Engineer: The target is N-acetylmuramoyl-L-alanine amidase from Ornithobacterium rhinotracheale: MKKVLNVLGIALLLLGMSFSQYDKKIVVIDAGHGGNDHGVVVDSNAEKAISLAIAKKVQNLFKDSEVEIVLLRDEDKFVPLTDRVAKIQKLNPDYVISLHMDSAKDTNRNGSTIYTSKKGKKHEASQALAQKFKNTDYFKDAQLGNANFILLRQVDCPSVIVELGFLTNEADRANLSSENGQAAIAEAIASVIKS

The starting nanobody, numbered sequentially, is: QVQLVESGGGLVQTGGSLRLSCAASGRTSEIKAMGWFRQAPGKEREFVSSIILRIEATFYANSVKGRFTISRDNAKNTVYLQMNSLKAEDTAVYYCAASRYSGSSRYRASEADYWGQGTQVTVSS

This is the structural model for those sequences.
Amino acid sequence: MKKVLNVLGIALLLLGMSFSQYDKKIVVIDAGHGGNDHGVVVDSNAEKAISLAIAKKVQNLFKDSEVEIVLLRDEDKFVPLTDRVAKIQKLNPDYVISLHMDSAKDTNRNGSTIYTSKKGKKHEASQALAQKFKNTDYFKDAQLGNANFILLRQVDCPSVIVELGFLTNEADRANLSSENGQAAIAEAIASVIKS
Amino acid sequence: QVQLVESGGGLVQTGGSLRLSCAASGRTSEIKAMGWFRQAPGKEREFVSSIILRIEATFYANSVKGRFTISRDNAKNTVYLQMNSLKAEDTAVYYCAASRYSGSSRYRASEADYWGQGTQVTVSS
């Protein structure tokens, strides 16, 4: 009787601890570039700064939630790609969202693209994640593409690159560089994470 | 200030394969994308394939999808075009192109900043 009751009590505690840990979701946001790597720059609007600003807005939206948002950088610094991969692998997150911006010689080129890798270890789950973006109003017209970027190939979790728009396009640049535009993008990313 | 040199063209029978190479030299740090165009006699130069170098995103004209594969050598400033299941309509001069923009060169020759001299590909029965 006493041994059975003690085993049941320990089992209930372990189940309680399991449920608490099971509810913790970890999502990595990779703000592209940083430090001496500016990314695309148009009229003092730098990819490195915009990607970080959006990443921080996403993190703040989950500040008091059961989802943990981890940024690969939280300041204007250079982080080598190998170090980004190493941090992701150590964290073993539910998935990674890498934020970038595009450029074209034709300044009328606009809109978003979401890349996955056919060489990625979680390719099907990465495609499902990319589809969650297209289910939002903000990203519904985004194109889907294949990229063999080292981050997408080497991480053990689902992963996407989101090209948020073309900094060389006047309308996209205005949206990407504005507080309201960045907030709208962050809300769309947050809705993907919640879904 | 960027030079592009194509190689690997030649004569091949229908259904055969060729592998084109394009080596970039000079001020290559500014190059964000590379790709291939082709021009058949009496026709305009048309897009074949491109790659965004940083993320290795690949793009293909509908006429070559499933038959052609673009790739790069990370240790060299070189891109390759593997051409399989070649058809008579693939006969053309193939030009390597490079762009300083990551989202360019997919659709129009006007997006290219640098061109190679071209290599002849002839597909015969």

Analyst: Structures and binding changes alike reflect a model's prediction of each variant's interface, not measurements.

Engineer: What does E56G/S102T/E111D do?

Analyst: It is predicted to weaken binding greatly. In the starting binder, Glu56 pairs backbones with target Asn148, Ser102 hydrogen-bonds to target Asp102, and Glu111 bonds to the backbone of target Lys105 and Asp106. The candidate cannot be placed reliably, so the cause is unclear.

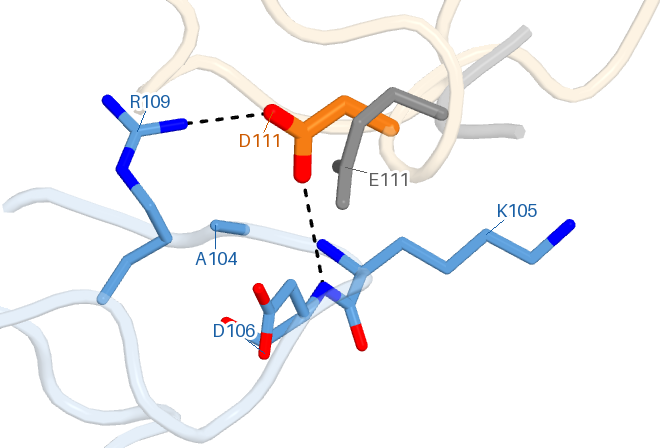
E111D near target Lys105 and Asp106, with the old side chain gray, the new one orange and target residues blue. In every panel, a dashed line is a polar contact in that particular model; the description keeps to bonds found in a majority of the models.

Engineer: How about E56A/Y101E/S104W?

Analyst: That is expected to hurt badly, and its position is uncertain. Binder Tyr101 lies along target Ser103, Ala104 and Lys105, which binder Ser104 only grazes. Losing the ring or adding tryptophan's bulk could disturb that fit.

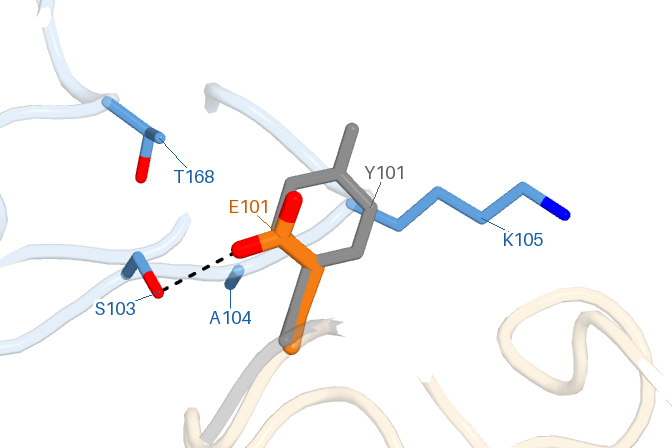
Y101E beside target Ser103, Ala104 and Lys105.

Engineer: And E56M/Y101L/S102N?

Analyst: It is expected to reduce affinity sharply. Three contacting residues change together, and no dependable complex emerges to show which matters.

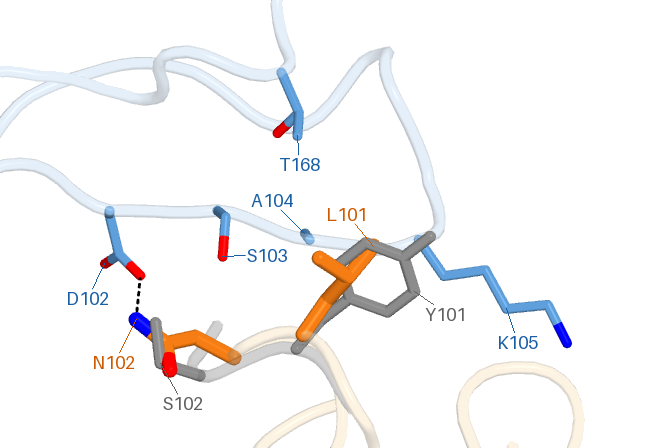
Y101L/S102N with target Asp102, Ser103 and Lys105.

Engineer: What happens with I52K alone?

Analyst: It is predicted to strengthen binding and becomes the running best. Isoleucine merely brushes target Tyr115, whereas lysine hydrogen-bonds to it and forms salt bridges with target Asp102 and Glu163. A long, positive side chain apparently suits this acidic pair. Binder Thr58 also gains a hydrogen bond to target Asn146, though binder Glu111 loses its bonds to the target backbone.

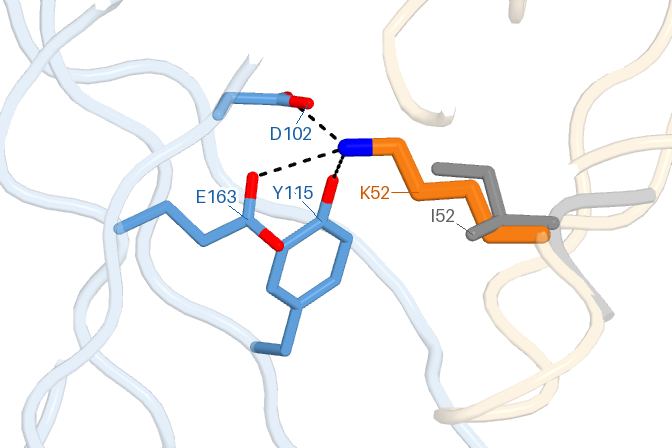
I52K among target Asp102, Tyr115 and Glu163.

Engineer: Keeping Lys52, what about R54Y/S102T/S105R?

Analyst: This is expected to enhance affinity, and all three carry forward. Binder Arg54 touches target His33 and pairs with target Asp37. Tyrosine gives up that salt bridge but nestles against target His33, Leu81, His100 and Phe149, plausible company for an aromatic ring. Binder Thr102 keeps serine's bond to target Asp102 and adds hydrogen bonds to target Ser103, while binder Arg105 reaches target Gln143. No substitution earns the credit alone.

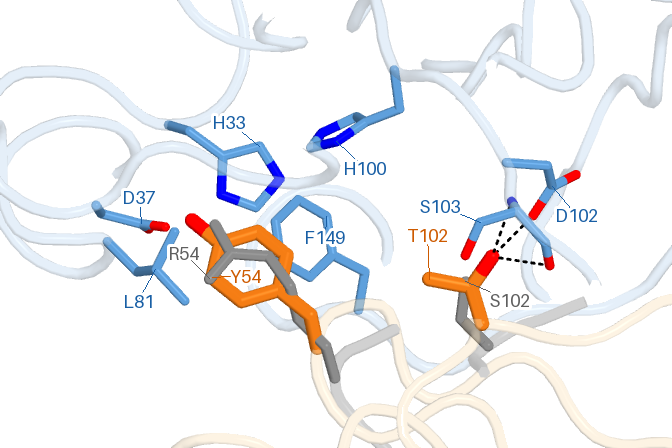
R54Y/S102T with target His33, Leu81, His100, Asp102, Ser103 and Phe149.

Engineer: How does Y54W/A57N/A112N fare?

Analyst: It is predicted to weaken binding severely, with no trustworthy placement. Tryptophan may be too large for the tyrosine's site, or asparagine may fit poorly where binder Ala57 meets target Tyr115 and Ala147.

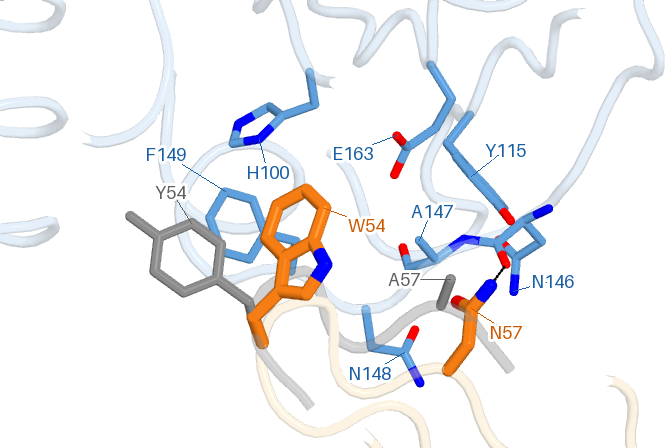
Y54W/A57N near target His100, Tyr115, Ala147 and Phe149.

Engineer: What about A57P/S104N/R106K?

Analyst: That is expected to hurt greatly, and the new contacts are unresolved. Proline could distort the backbone at binder position 57. The candidate also replaces binder Ser104, which in the running best hydrogen-bonds to target Arg109 and rests against target Phe166.

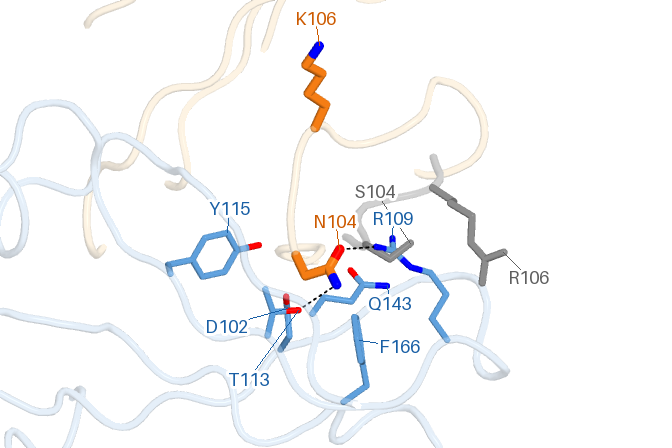
S104N/R106K near target Arg109, Gln143 and Phe166.

Engineer: And F59L/Y101R/S104N?

Analyst: It is expected to reduce affinity. In the binder, Leu59 loses phenylalanine's contact with target Tyr115, and Arg101 stays along target Ser103 to Lys105 but misses target Thr168. Binder Asn104 only skims target Arg109, without serine's hydrogen bond or packing. These losses may add up.

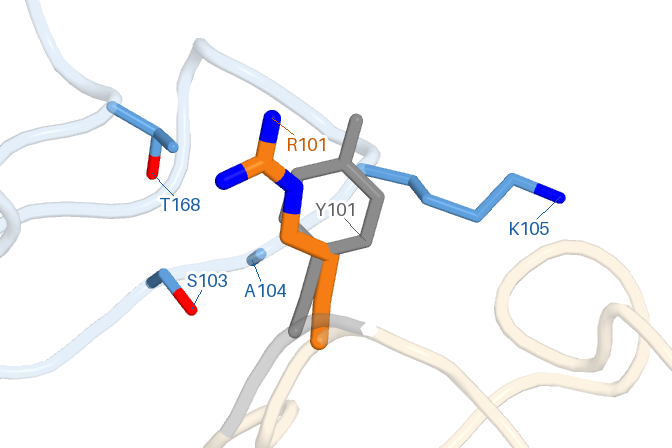
Y101R beside target Ser103, Ala104, Lys105 and Thr168.

Engineer: What does T102Y/S104Y/E111W give?

Analyst: It is predicted to weaken binding substantially. Binder Tyr102 keeps its backbone pairing with target Ser103 and touches target Val40, but threonine's side-chain hydrogen bonds disappear. So do those from binder Ser104 to target Arg109 and from binder Glu111 to the target backbone. Aromatic bulk seems a poor exchange for these polar links.

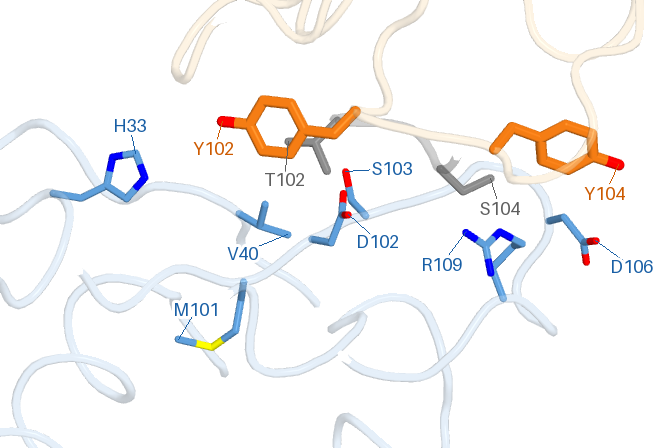
T102Y/S104Y with target Val40, Asp102, Ser103 and Arg109.

Engineer: How about G103E/Y107W/A112V?

Analyst: This candidate is expected to help and becomes the running best. Binder Glu103 retains glycine's backbone bond to target Ser103, lies against target Ala104 and Phe166, and forms a salt bridge with target Arg109. That may outweigh its closeness to the negative target Asp102. Binder Glu111 also pairs with that arginine, which binder Trp107 only brushes, while binder Val112 loses alanine's backbone bond to target Lys105. Glu103 is a plausible contributor, but its effect is not isolated.

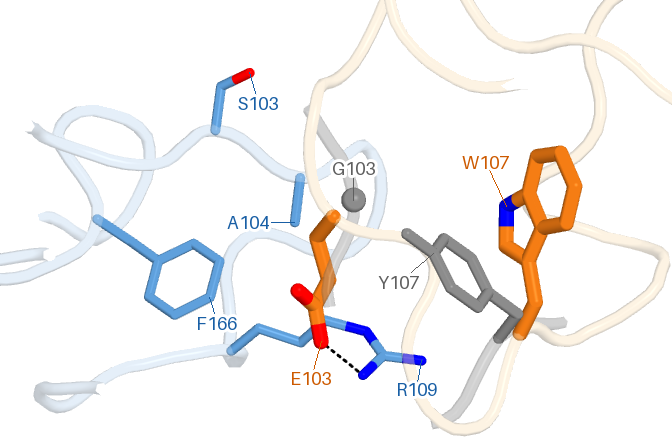
G103E/Y107W with target Ser103, Ala104, Arg109 and Phe166.

Engineer: From there, what about A57T/S110N/E111D?

Analyst: It is expected to reduce affinity markedly. Binder Thr57 still touches target Tyr115, but both it and binder Ile55 lose target Ala147. The shorter binder Asp111 keeps the salt bridge to target Arg109 but no longer rests on target Lys105. A new backbone bond from binder Asn110 to that lysine apparently cannot compensate.

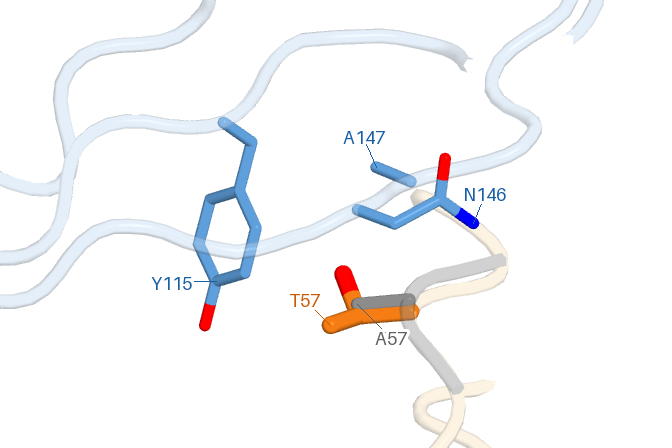
A57T beside target Tyr115, Asn146 and Ala147.

Engineer: And Y54A/E103G/R108S?

Analyst: That is predicted to weaken binding. Binder Ala54 scarcely reaches target His33 and Phe149, binder Gly103 keeps only its backbone bond, and binder Ser108 loses arginine's salt bridge to target Asp106. Any of these losses could contribute.

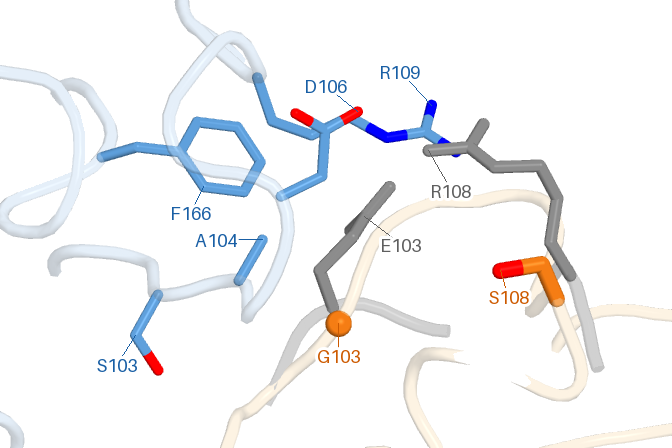
E103G/R108S near target Asp106, Arg109 and Phe166.

Engineer: What does S104G do alone?

Analyst: Predicted affinity is essentially unchanged, so the running best keeps serine. Neither residue contacts the target consistently in this background, suggesting the side chain now matters little.

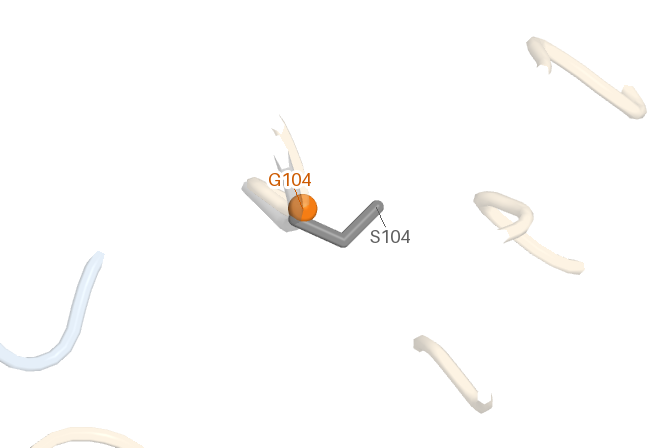
S104G, with no target residue close enough to draw.

Engineer: How does Y54Q/E103D/S110T compare?

Analyst: It is expected to hurt. Binder Gln54 offers a hydrogen bond to target His33 in place of tyrosine's broad packing. Binder Asp103 preserves the salt bridge to target Arg109 but stops packing against it, and binder Thr110, like serine, only grazes target Lys105. Reduced packing is a likely explanation.

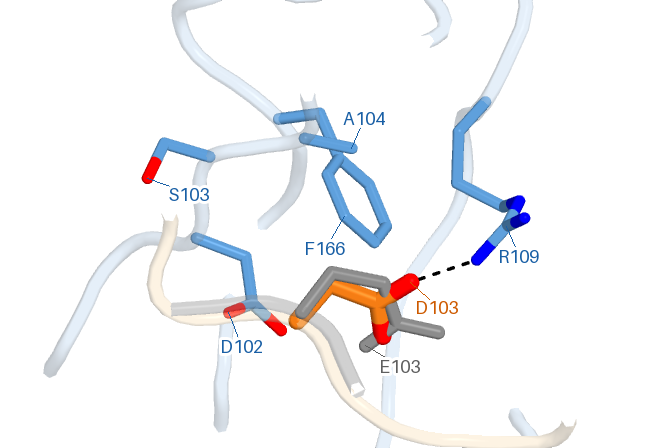
E103D with target Asp102, Ala104, Arg109 and Phe166.

Engineer: What about Y54D/Y101S/E111D?

Analyst: It is predicted to weaken binding drastically, leaving no reliable arrangement. Two contacting rings vanish, and aspartate would bring a charge near the nonpolar target Leu81 and Phe149, which could be costly.

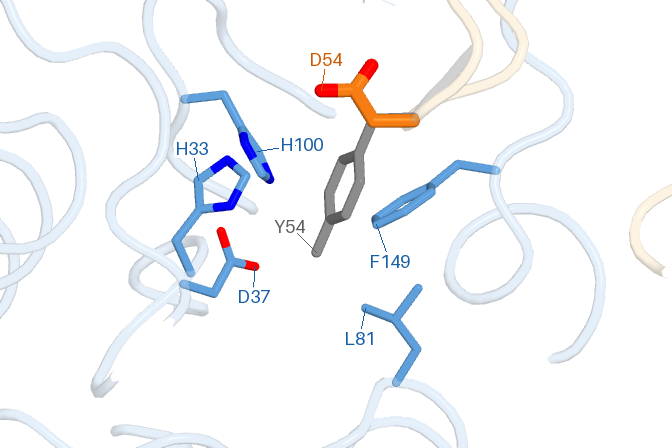
Y54D laid onto the earlier design's pose, near target His33, Leu81, His100 and Phe149.

Engineer: And S29F?

Analyst: It is expected to leave affinity about the same and is not kept. This CDR1 position makes no lasting target contact with either side chain.

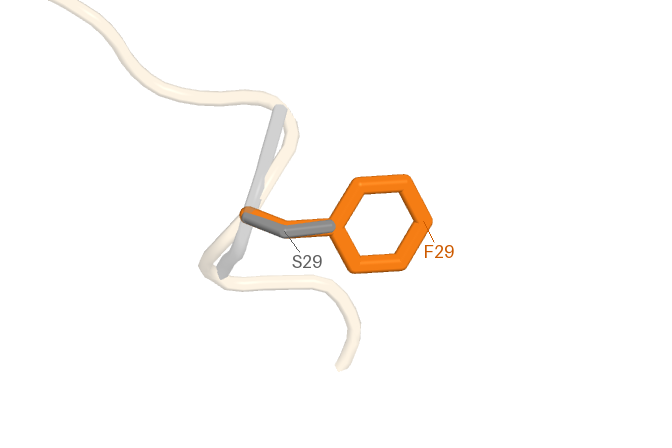
S29F, with no target residue within drawing distance.

Engineer: Which design is best overall?

Analyst: The one carrying I52K/R54Y/S102T/G103E/S105R/Y107W/A112V, which is expected to enhance affinity greatly over the start and has a confidently predicted interface: QVQLVESGGGLVQTGGSLRLSCAASGRTSEIKAMGWFRQAPGKEREFVSSIKLYIEATFYANSVKGRFTISRDNAKNTVYLQMNSLKAEDTAVYYCAASRYTESRRWRASEVDYWGQGTQVTVSS

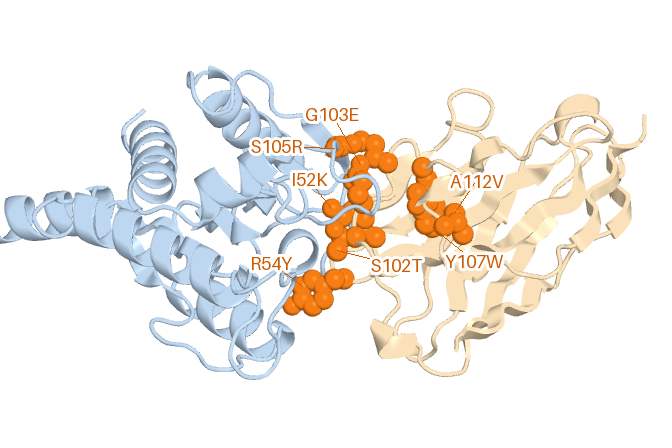
The whole final complex, target pale blue and binder pale orange, with side chains that differ from the start as orange spheres.

Engineer: What does this target want from a binder?

Analyst: In CDR2, the predictions favor lysine at 52 for target Asp102 and Glu163, and tyrosine at 54 for target His33, Leu81, His100 and Phe149. They support keeping hydrophobic Ile55, small Ala57 and aromatic Phe59 of the binder against target Tyr115, along with backbone pairing to target Asn146, Asn148 and Phe149.

In CDR3, they favor tyrosine at 101 for packing, a small hydroxyl side chain at 102 for target Asp102 and Ser103, and glutamates at 103 and 111 for target Arg109. Binder Arg108 and Asp113 complement the charges of target Asp106 and Lys105, respectively.

They disfavor candidates that replace either contacting tyrosine, enlarge position 57, shorten Glu111 or trade CDR3 hydrogen bonds for bulky rings. Of these preferences, only lysine at 52 rests on a single substitution; the others are inferred from combined changes and modelled contacts.